The binder, an antibody Fv, covers a mostly helical surface in the C-terminal half of a YlxR family protein from Cyanophyceae, along with a nearby loop and the end of the chain. All structures and binding outcomes here are computed rather than measured.

Target: MKPQHRRCLSCRKVAPKNEFWRIVRVYPSRQIQLDQGMGRSAYLCPQASCLQAARQKNRLGRALKAPVPDAVYEQLLARLVHSV

Starting binder: VH: QVQLQQSDAELVKPGASVKISCKASGYDITYSIIHWAKQKPEQGLEWIGYISPYNGNTKYNEKFKGKATLTADKSSSTAYMQLNSLTSEDSAVYFCKRFLAQHWGQGTTLTVSS VL: DIQMTQSPASLSVSVGETVTITCRASENIRDVLAWYQQKQGKSPQLLVYAAKHLGDGVPSRFSGSGSGTQYSLKINSLQSEDFGSYYCQHEGALPHTFGGGTRLEIK

Predicted structure:
Amino acid sequence: MKPQHRRCLSCRKVAPKNEFWRIVRVYPSRQIQLDQGMGRSAYLCPQASCLQAARQKNRLGRALKAPVPDAVYEQLLARLVHSV
Amino acid sequence: QVQLQQSDAELVKPGASVKISCKASGYDITYSIIHWAKQKPEQGLEWIGYISPYNGNTKYNEKFKGKATLTADKSSSTAYMQLNSLTSEDSAVYFCKRFLAQHWGQGTTLTVSS
Amino acid sequence: DIQMTQSPASLSVSVGETVTITCRASENIRDVLAWYQQKQGKSPQLLVYAAKHLGDGVPSRFSGSGSGTQYSLKINSLQSEDFGSYYCQHEGALPHTFGGGTRLEIK
């Protein structure tokens, strides 16, 4: 098994994990945070289509088995505008 | 079934304040960012700002700072927009909507008339 | 602020025709762009998100395209229920800016 690879929640692309944004439900607090922490995680390509599709279909909430605040999506969208 | 229900139309005098409500049903508003927009006849849509009930954060279009104040009450699942020092330029339809979602309130018509 | 220039402002067309509406952003908005339809007296309804993805329940005759600063909404085989106003909006930076709108009238 290749532990360095992950799959985008929206488009299903498989790639090394550093190609994705990581969204973490932190253990044991169950708070949602970006990039760091220990706990259940989901991965997204850093692009608008993957992020907005995840919001539209509530993919993060289902994958993390927890409510995901819209503030998380807003933070990731802000990265897209400033990523150049 | 997700729904945003806004308060009824308002007829008010210049200089007054008004508080428009946007009640969410079918989901927990705590985790939602709620946006507000203004639409004057024939002038299209303007974004006013948003509120995140989760952490209390607000952002405003600079044009509406001092005019609009956004709040939310998580226990009643309701977002609010207060408009101060009303003039005829504030006469418009005001909408709330969910961030990155298809759900809009039905609109609240505000008429400011002497 | 990122300005959104939408064209045309109005358009008279017949049922069955193909319509294209465009929006130009003053800066790269990285496909964080939505298209809305608004019938008179109603709230806007989402047609397209992320520049090219259809919202739930939106007929396939609608399509979005573009990238960077140039975006388009296309309506193939126009139907009578498609008349109304159309708006683009970016949502990637503050303030979120709408285009000026396009009023689509049936000839």

Binder residues are labelled HC (heavy chain) or LC (light chain), and unlabelled residues belong to the target. Numbering is sequential along each chain. Each candidate is built from and compared with the reference, the best design so far.

## Candidate 1

HC p.Ile33Pro replaces a residue that lies against Asp70 and Glu74 and hydrogen-bonds to Asp70 through its backbone. LC p.Leu94Val alters one with no lasting contact. Together they give a predicted affinity that is severely compromised. No reliable pose emerges. Proline lacks a backbone NH and may forfeit the Asp70 bond, though neither substitution is isolated.

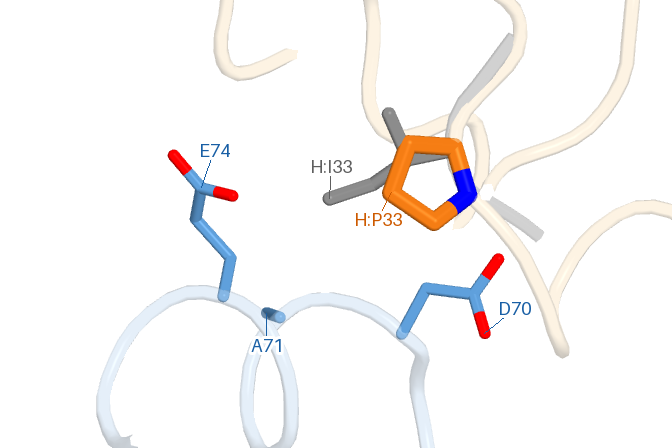
HC p.Ile33Pro overlaid on the earlier pose near Asp70 and Glu74, with the old side chain gray, the new one orange and target residues blue. These views use one predicted model apiece and draw its polar contacts as dashes; the discussion ignores those that don't recur across predictions.

## Candidate 2

LC p.Val32Trp changes a contact with Leu77, and LC p.Tyr49Asp changes a framework ring resting on Gln52, Ala53 and Gln56. The pair is expected to weaken binding greatly. The model finds no convincing placement, perhaps because tryptophan crowds Leu77 or the new charge is poorly accommodated.

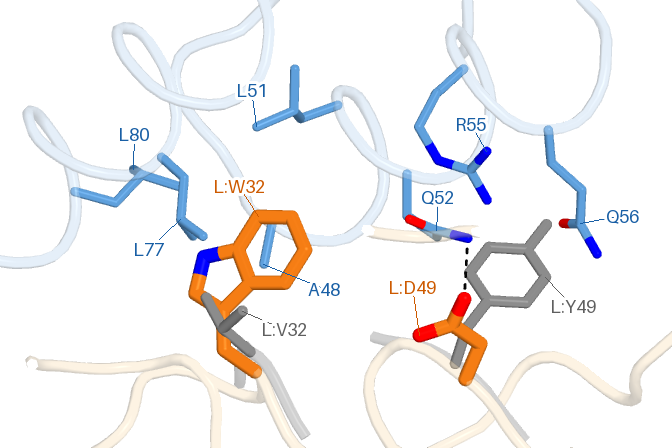
LC p.Val32Trp and p.Tyr49Asp with Gln52, Gln56 and Leu77.

## Candidate 3

HC p.Ser32Tyr enlarges a residue that grazes Asp70. Against the target, it makes for a much worse predicted binder. The pose becomes uncertain, suggesting too little room for a ring here.

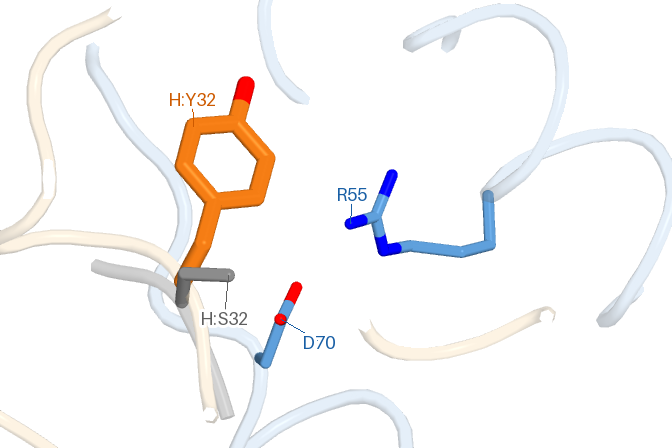
HC p.Ser32Tyr with Arg55 and Asp70.

## Candidate 4

This candidate combines HC p.Tyr31Asp, p.Ser32Trp and p.Leu100Asp with LC p.Asp31Glu. HC Tyr31 covers Pro67 and Pro69 and bonds backbone to backbone with Asp70, which HC Ser32 grazes. HC Leu100 meets Gln52, Arg55 and Gln56, while LC Asp31 brushes Ala48 and Gln52.

The target is predicted to be bound far worse than by the reference, with no dependable pose. Bulk at HC 32 and lost nonpolar packing are both plausible causes.

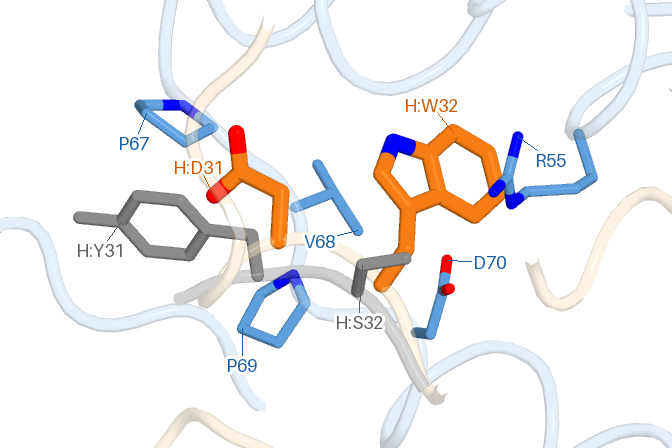
HC p.Tyr31Asp and p.Ser32Trp overlaid on the earlier pose near Pro67, Pro69 and Asp70.

## Candidate 5

HC p.Tyr54Phe and p.Leu100Pro alter contacts with Pro69 and with Gln52, Arg55 and Gln56, respectively. LC p.His53Tyr and p.Asp56Glu alter packing on Ser49 and a salt bridge to Lys57. For this variant, modelled affinity falls steeply. No placement is trustworthy. Proline may distort HC CDR3, but the four effects cannot be separated.

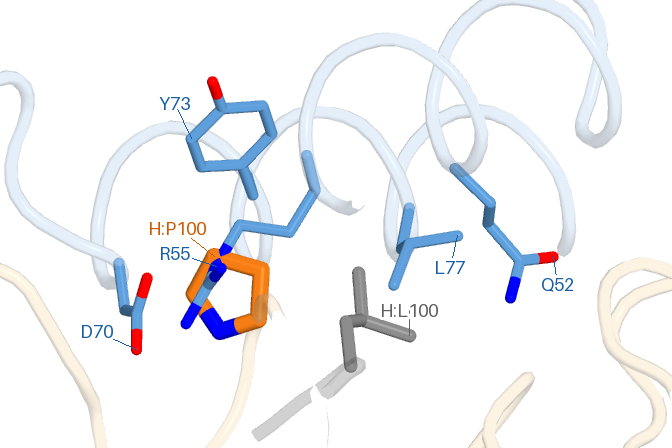
HC p.Leu100Pro overlaid on the earlier pose near Gln52 and Arg55.

## Candidate 6

HC p.Ile33Gly removes the side chain against Asp70 and Glu74, while HC p.Leu100Pro replaces the one against Gln52 and Arg55. This binder greatly underperforms the reference in predicted binding and has no settled pose. Both original residues make backbone hydrogen bonds, which flexible glycine and restrictive proline could disturb.

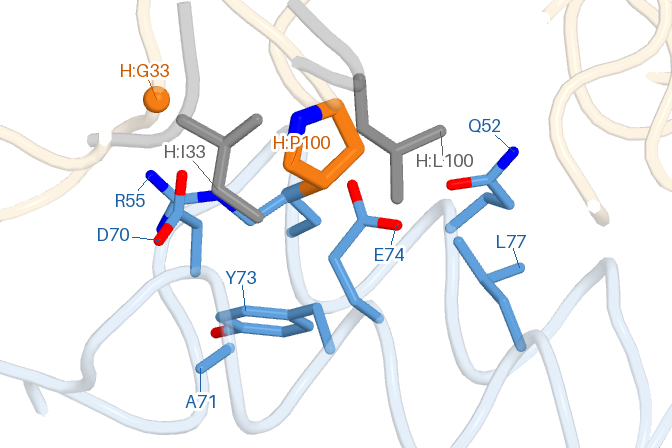
HC p.Ile33Gly and p.Leu100Pro with Gln52, Arg55, Asp70 and Glu74.

## Candidate 7

HC p.Tyr31Arg, p.Tyr50Gln and p.Tyr54Arg replace rings that between them cover Pro67, Pro69 and Glu74. LC p.Glu91Thr changes a marginal contact with Leu77. The resulting computed affinity is badly compromised, and no credible pose remains. Aromatic rings stack well on proline, so losing them may contribute.

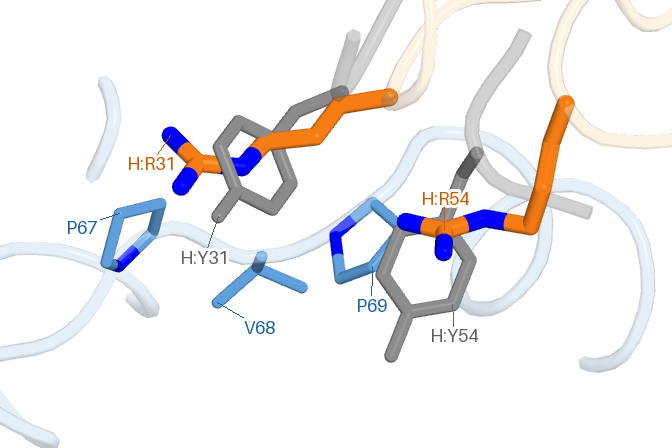
HC p.Tyr31Arg and p.Tyr54Arg with Pro67, Val68 and Pro69.

## Candidate 8

HC p.Ser52Pro changes a residue just within reach of Ala71. It is expected to leave binding about unchanged. Proline makes no lasting contact, so the serine probably contributes little. The reference stays.

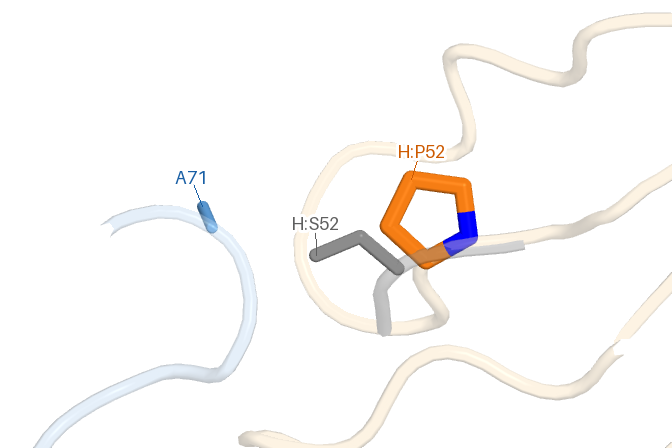
HC p.Ser52Pro with Ala71.

## Candidate 9

HC p.Ile33Ser puts a small hydroxyl side chain where isoleucine lies against Asp70 and Glu74. It makes for a better predicted binder and is carried forward.

Serine keeps the backbone bond to Asp70 and adds a hydrogen bond to Glu74, as does HC His35. HC Phe99 gains packing on Arg55 and LC Arg30 on Leu80, while the Ala53 contact and Lys57 salt bridge are lost. A small hydrogen-bond donor probably suits this acidic patch better than a branched hydrocarbon.

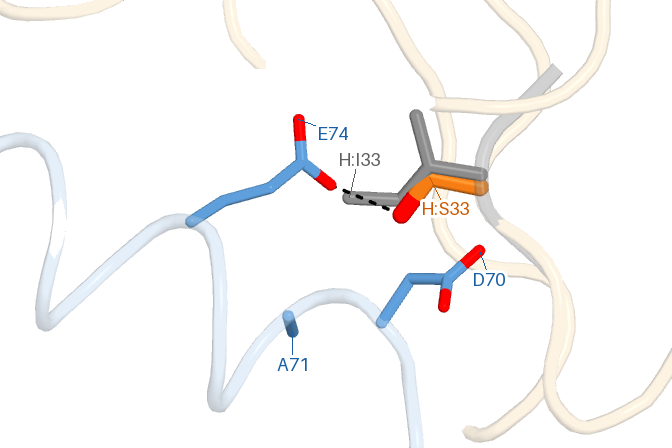
HC p.Ile33Ser with Asp70, Ala71 and Glu74.

## Candidate 10

HC p.Ser52His changes the faint Ala71 contact, and HC p.Gln102Asp a residue with no steady partner. LC p.Arg30Lys changes packing on Leu80, and LC p.Ala93Val a residue that touches His82 and bonds to the Val81 backbone. Following these substitutions, the target is predicted to be bound better than by the reference, and all four are kept.

HC His52 contacts Asp70 and Ala71 and hydrogen-bonds to Glu74. LC Lys30 lies along Leu80 and Val81 and hydrogen-bonds to Ser83 and the Leu80 backbone. LC Val93 covers Val81 and His82, while HC Asp102 stays free. HC Ser32 gains bonds to Arg55 and Asp70, and HC Tyr50 takes over from HC His35 in bonding to Glu74. Fuller coverage of the acidic patch and chain end may explain the gain, but no single substitution can be credited.

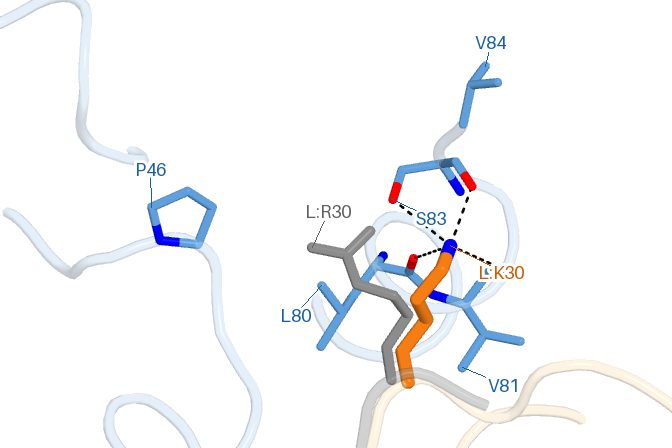
LC p.Arg30Lys with Leu80, Val81 and Ser83.

## Candidate 11

HC p.Tyr31Trp and p.Tyr50His alter the rings on Pro67 and Pro69 and on Glu74, respectively. HC p.Phe99Leu and p.Leu100Met alter packing across Gln52, Arg55, Asp70, Glu74 and Leu77. Predicted affinity stays about level, so the reference stands.

Tryptophan preserves the proline contacts. Histidine loses the Glu74 bond and leucine the Arg55 bond and Leu77 contact, but methionine adds Tyr73 and a backbone bond to Gln56. Gains and losses may cancel.

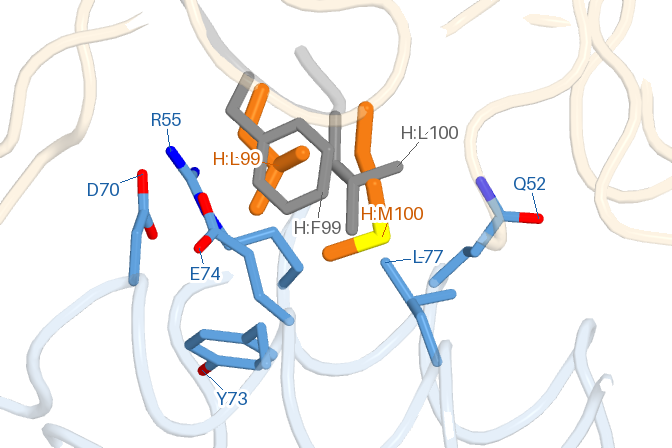
HC p.Phe99Leu and p.Leu100Met with Arg55, Tyr73 and Leu77.

## Candidate 12

LC p.Asp31Asn neutralizes a residue that skims Ala48. This binder underperforms the reference in predicted binding. Asparagine only brushes Ala48 and Gln52, and HC Ser32 loses its bond to Arg55. The charge may help indirectly, but local contacts do not explain the drop.

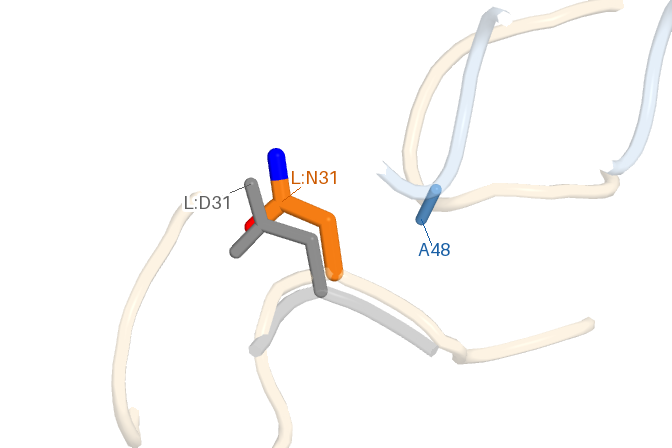
LC p.Asp31Asn with Ala48.

## Candidate 13

HC p.Ser32Tyr and p.Ser33Asp replace serines that bond to Asp70 and, for HC Ser32, Arg55. LC p.Ile29Leu alters a slight Val81 contact, and LC p.Ala50Leu enlarges a residue against Ala48, Ser49 and Gln52. Predicted affinity is severely compromised, with no reliable pose. The tyrosine may suffice, given candidate 3, and aspartate could also repel Asp70 and Glu74.

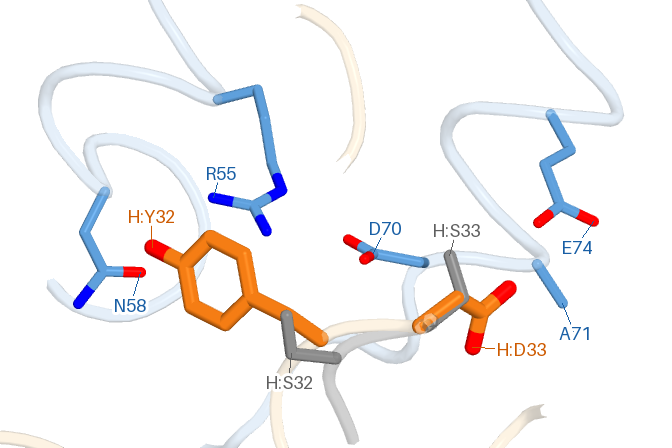
HC p.Ser32Tyr and p.Ser33Asp overlaid on the earlier pose near Arg55, Asp70 and Glu74.

## Candidate 14

HC p.Ser33Met changes a partner of Asp70, HC p.Leu100Trp one of Gln52, Arg55 and Leu77, and HC p.Ala101Gly a faint contact with Arg55. LC p.Val93Ala trims the residue on Val81 and His82. The set is expected to leave binding roughly unchanged and is not kept.

Methionine retains the Asp70 backbone bond, tryptophan reaches Leu51 and Tyr73, and HC Asp102 forms a salt bridge with Arg55. These gains may offset the lost contacts at HC Ser32 and LC 93.

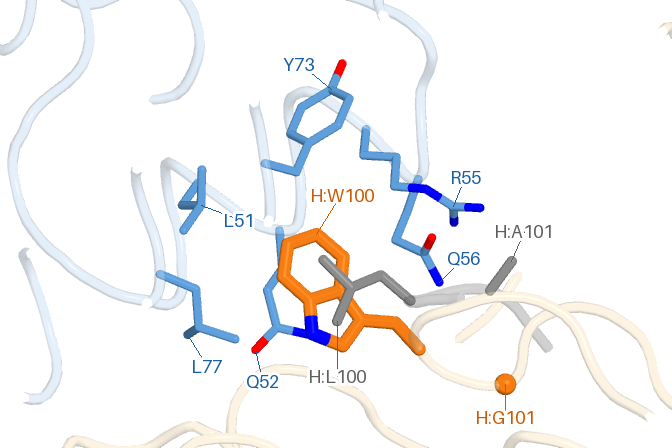
HC p.Leu100Trp and p.Ala101Gly with Leu51, Arg55 and Tyr73.

## Candidate 15

LC p.Tyr49Asn removes the ring on Gln52 and Gln56. It makes for an essentially unchanged predicted binder and is not retained. Asparagine scarcely reaches either glutamine, suggesting that this packing is dispensable.

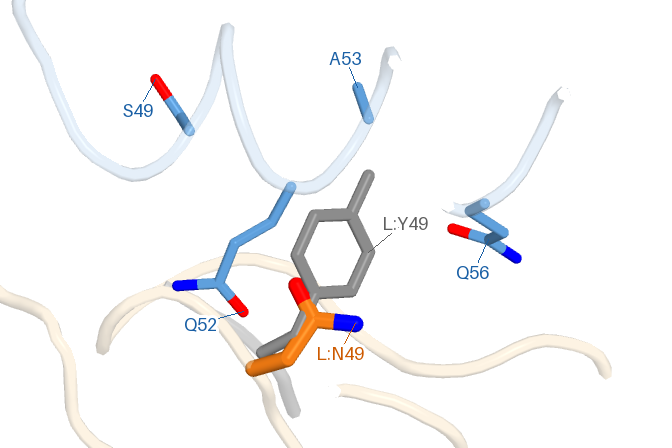
LC p.Tyr49Asn with Gln52 and Gln56.

## Candidate 16

LC p.Ala50Asn replaces the methyl group against Ala48, Ser49 and Gln52. The target is then predicted to be bound far worse than by the reference. No convincing pose forms. The helix probably sits too close for a larger side chain, which also fits the leucine in candidate 13.

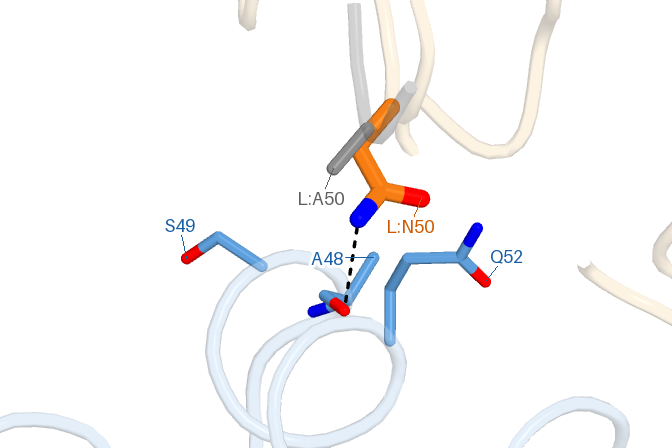
LC p.Ala50Asn with Ala48, Ser49 and Gln52.

## Candidate 17

HC p.Arg98Glu reverses a positive charge near Arg55, and HC p.Leu100Arg replaces packing on Gln52, Arg55 and Leu77. LC p.Ile29Tyr and p.Gly92Lys enlarge residues that skim Val81 and, for the glycine, Leu77 and Ala78. Computed affinity falls sharply, and the pose is unresolved. Any relief of repulsion at HC 98 may be outweighed by crowding or the new arginine beside Arg55.

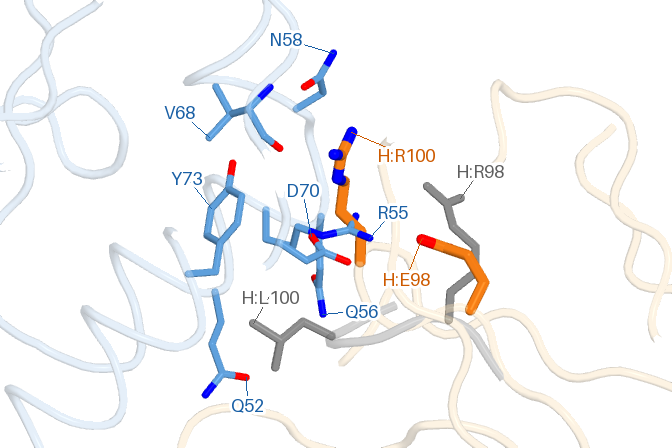
HC p.Arg98Glu and p.Leu100Arg overlaid on the earlier pose near Gln52 and Arg55.

## Candidate 18

LC p.His53Glu changes a residue against Ser49, and LC p.Leu94Pro one without steady contact. This binder outperforms the reference in predicted binding, and both are kept.

Glutamate still meets Ser49, proline has no lasting partner, and HC Ser32 loses its Asp70 bond, so contacts do not explain the gain. More favorable charge or a stiffer LC CDR3 may be responsible.

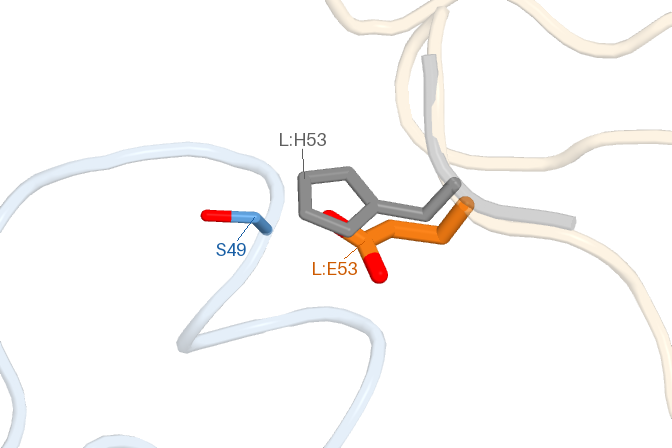
LC p.His53Glu with Ser49.

## What the target wants

Candidate 18 is the best overall, with a confidently modelled interface and far better predicted binding than the start. It carries HC p.Ile33Ser, p.Ser52His and p.Gln102Asp, with LC p.Arg30Lys, p.His53Glu, p.Ala93Val and p.Leu94Pro.

Final binder: VH: QVQLQQSDAELVKPGASVKISCKASGYDITYSSIHWAKQKPEQGLEWIGYIHPYNGNTKYNEKFKGKATLTADKSSSTAYMQLNSLTSEDSAVYFCKRFLADHWGQGTTLTVSS VL: DIQMTQSPASLSVSVGETVTITCRASENIKDVLAWYQQKQGKSPQLLVYAAKELGDGVPSRFSGSGSGTQYSLKINSLQSEDFGSYYCQHEGVPPHTFGGGTRLEIK

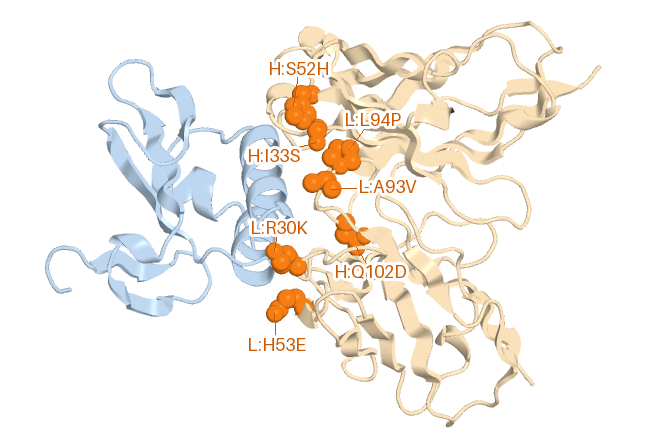
The whole final complex, with the target pale blue, the binder pale orange and side chains that differ from the start as orange spheres.

The predictions favor hydrogen-bonding residues around Asp70 and Glu74: serine at HC 33, tyrosine at HC 50 and histidine at HC 52. They retain aromatic rings at HC 31 and 54 over Pro67 and Pro69, and hydrophobic side chains at HC 99 and 100 across Gln52, Arg55 and Leu77. At the target's chain end, LC Lys30 and LC Val93 appear to fit well, although these and HC His52 are gained only as a group.

The predictions also favor keeping HC 32 and LC 50 small and LC 31 acidic. Even alone, tyrosine at HC 32 or asparagine at LC 50 greatly weakens modelled binding. Proline at HC 33 or 100, glycine or aspartate at HC 33, and charge at HC 100 also look best avoided, though that evidence comes only from combined substitutions.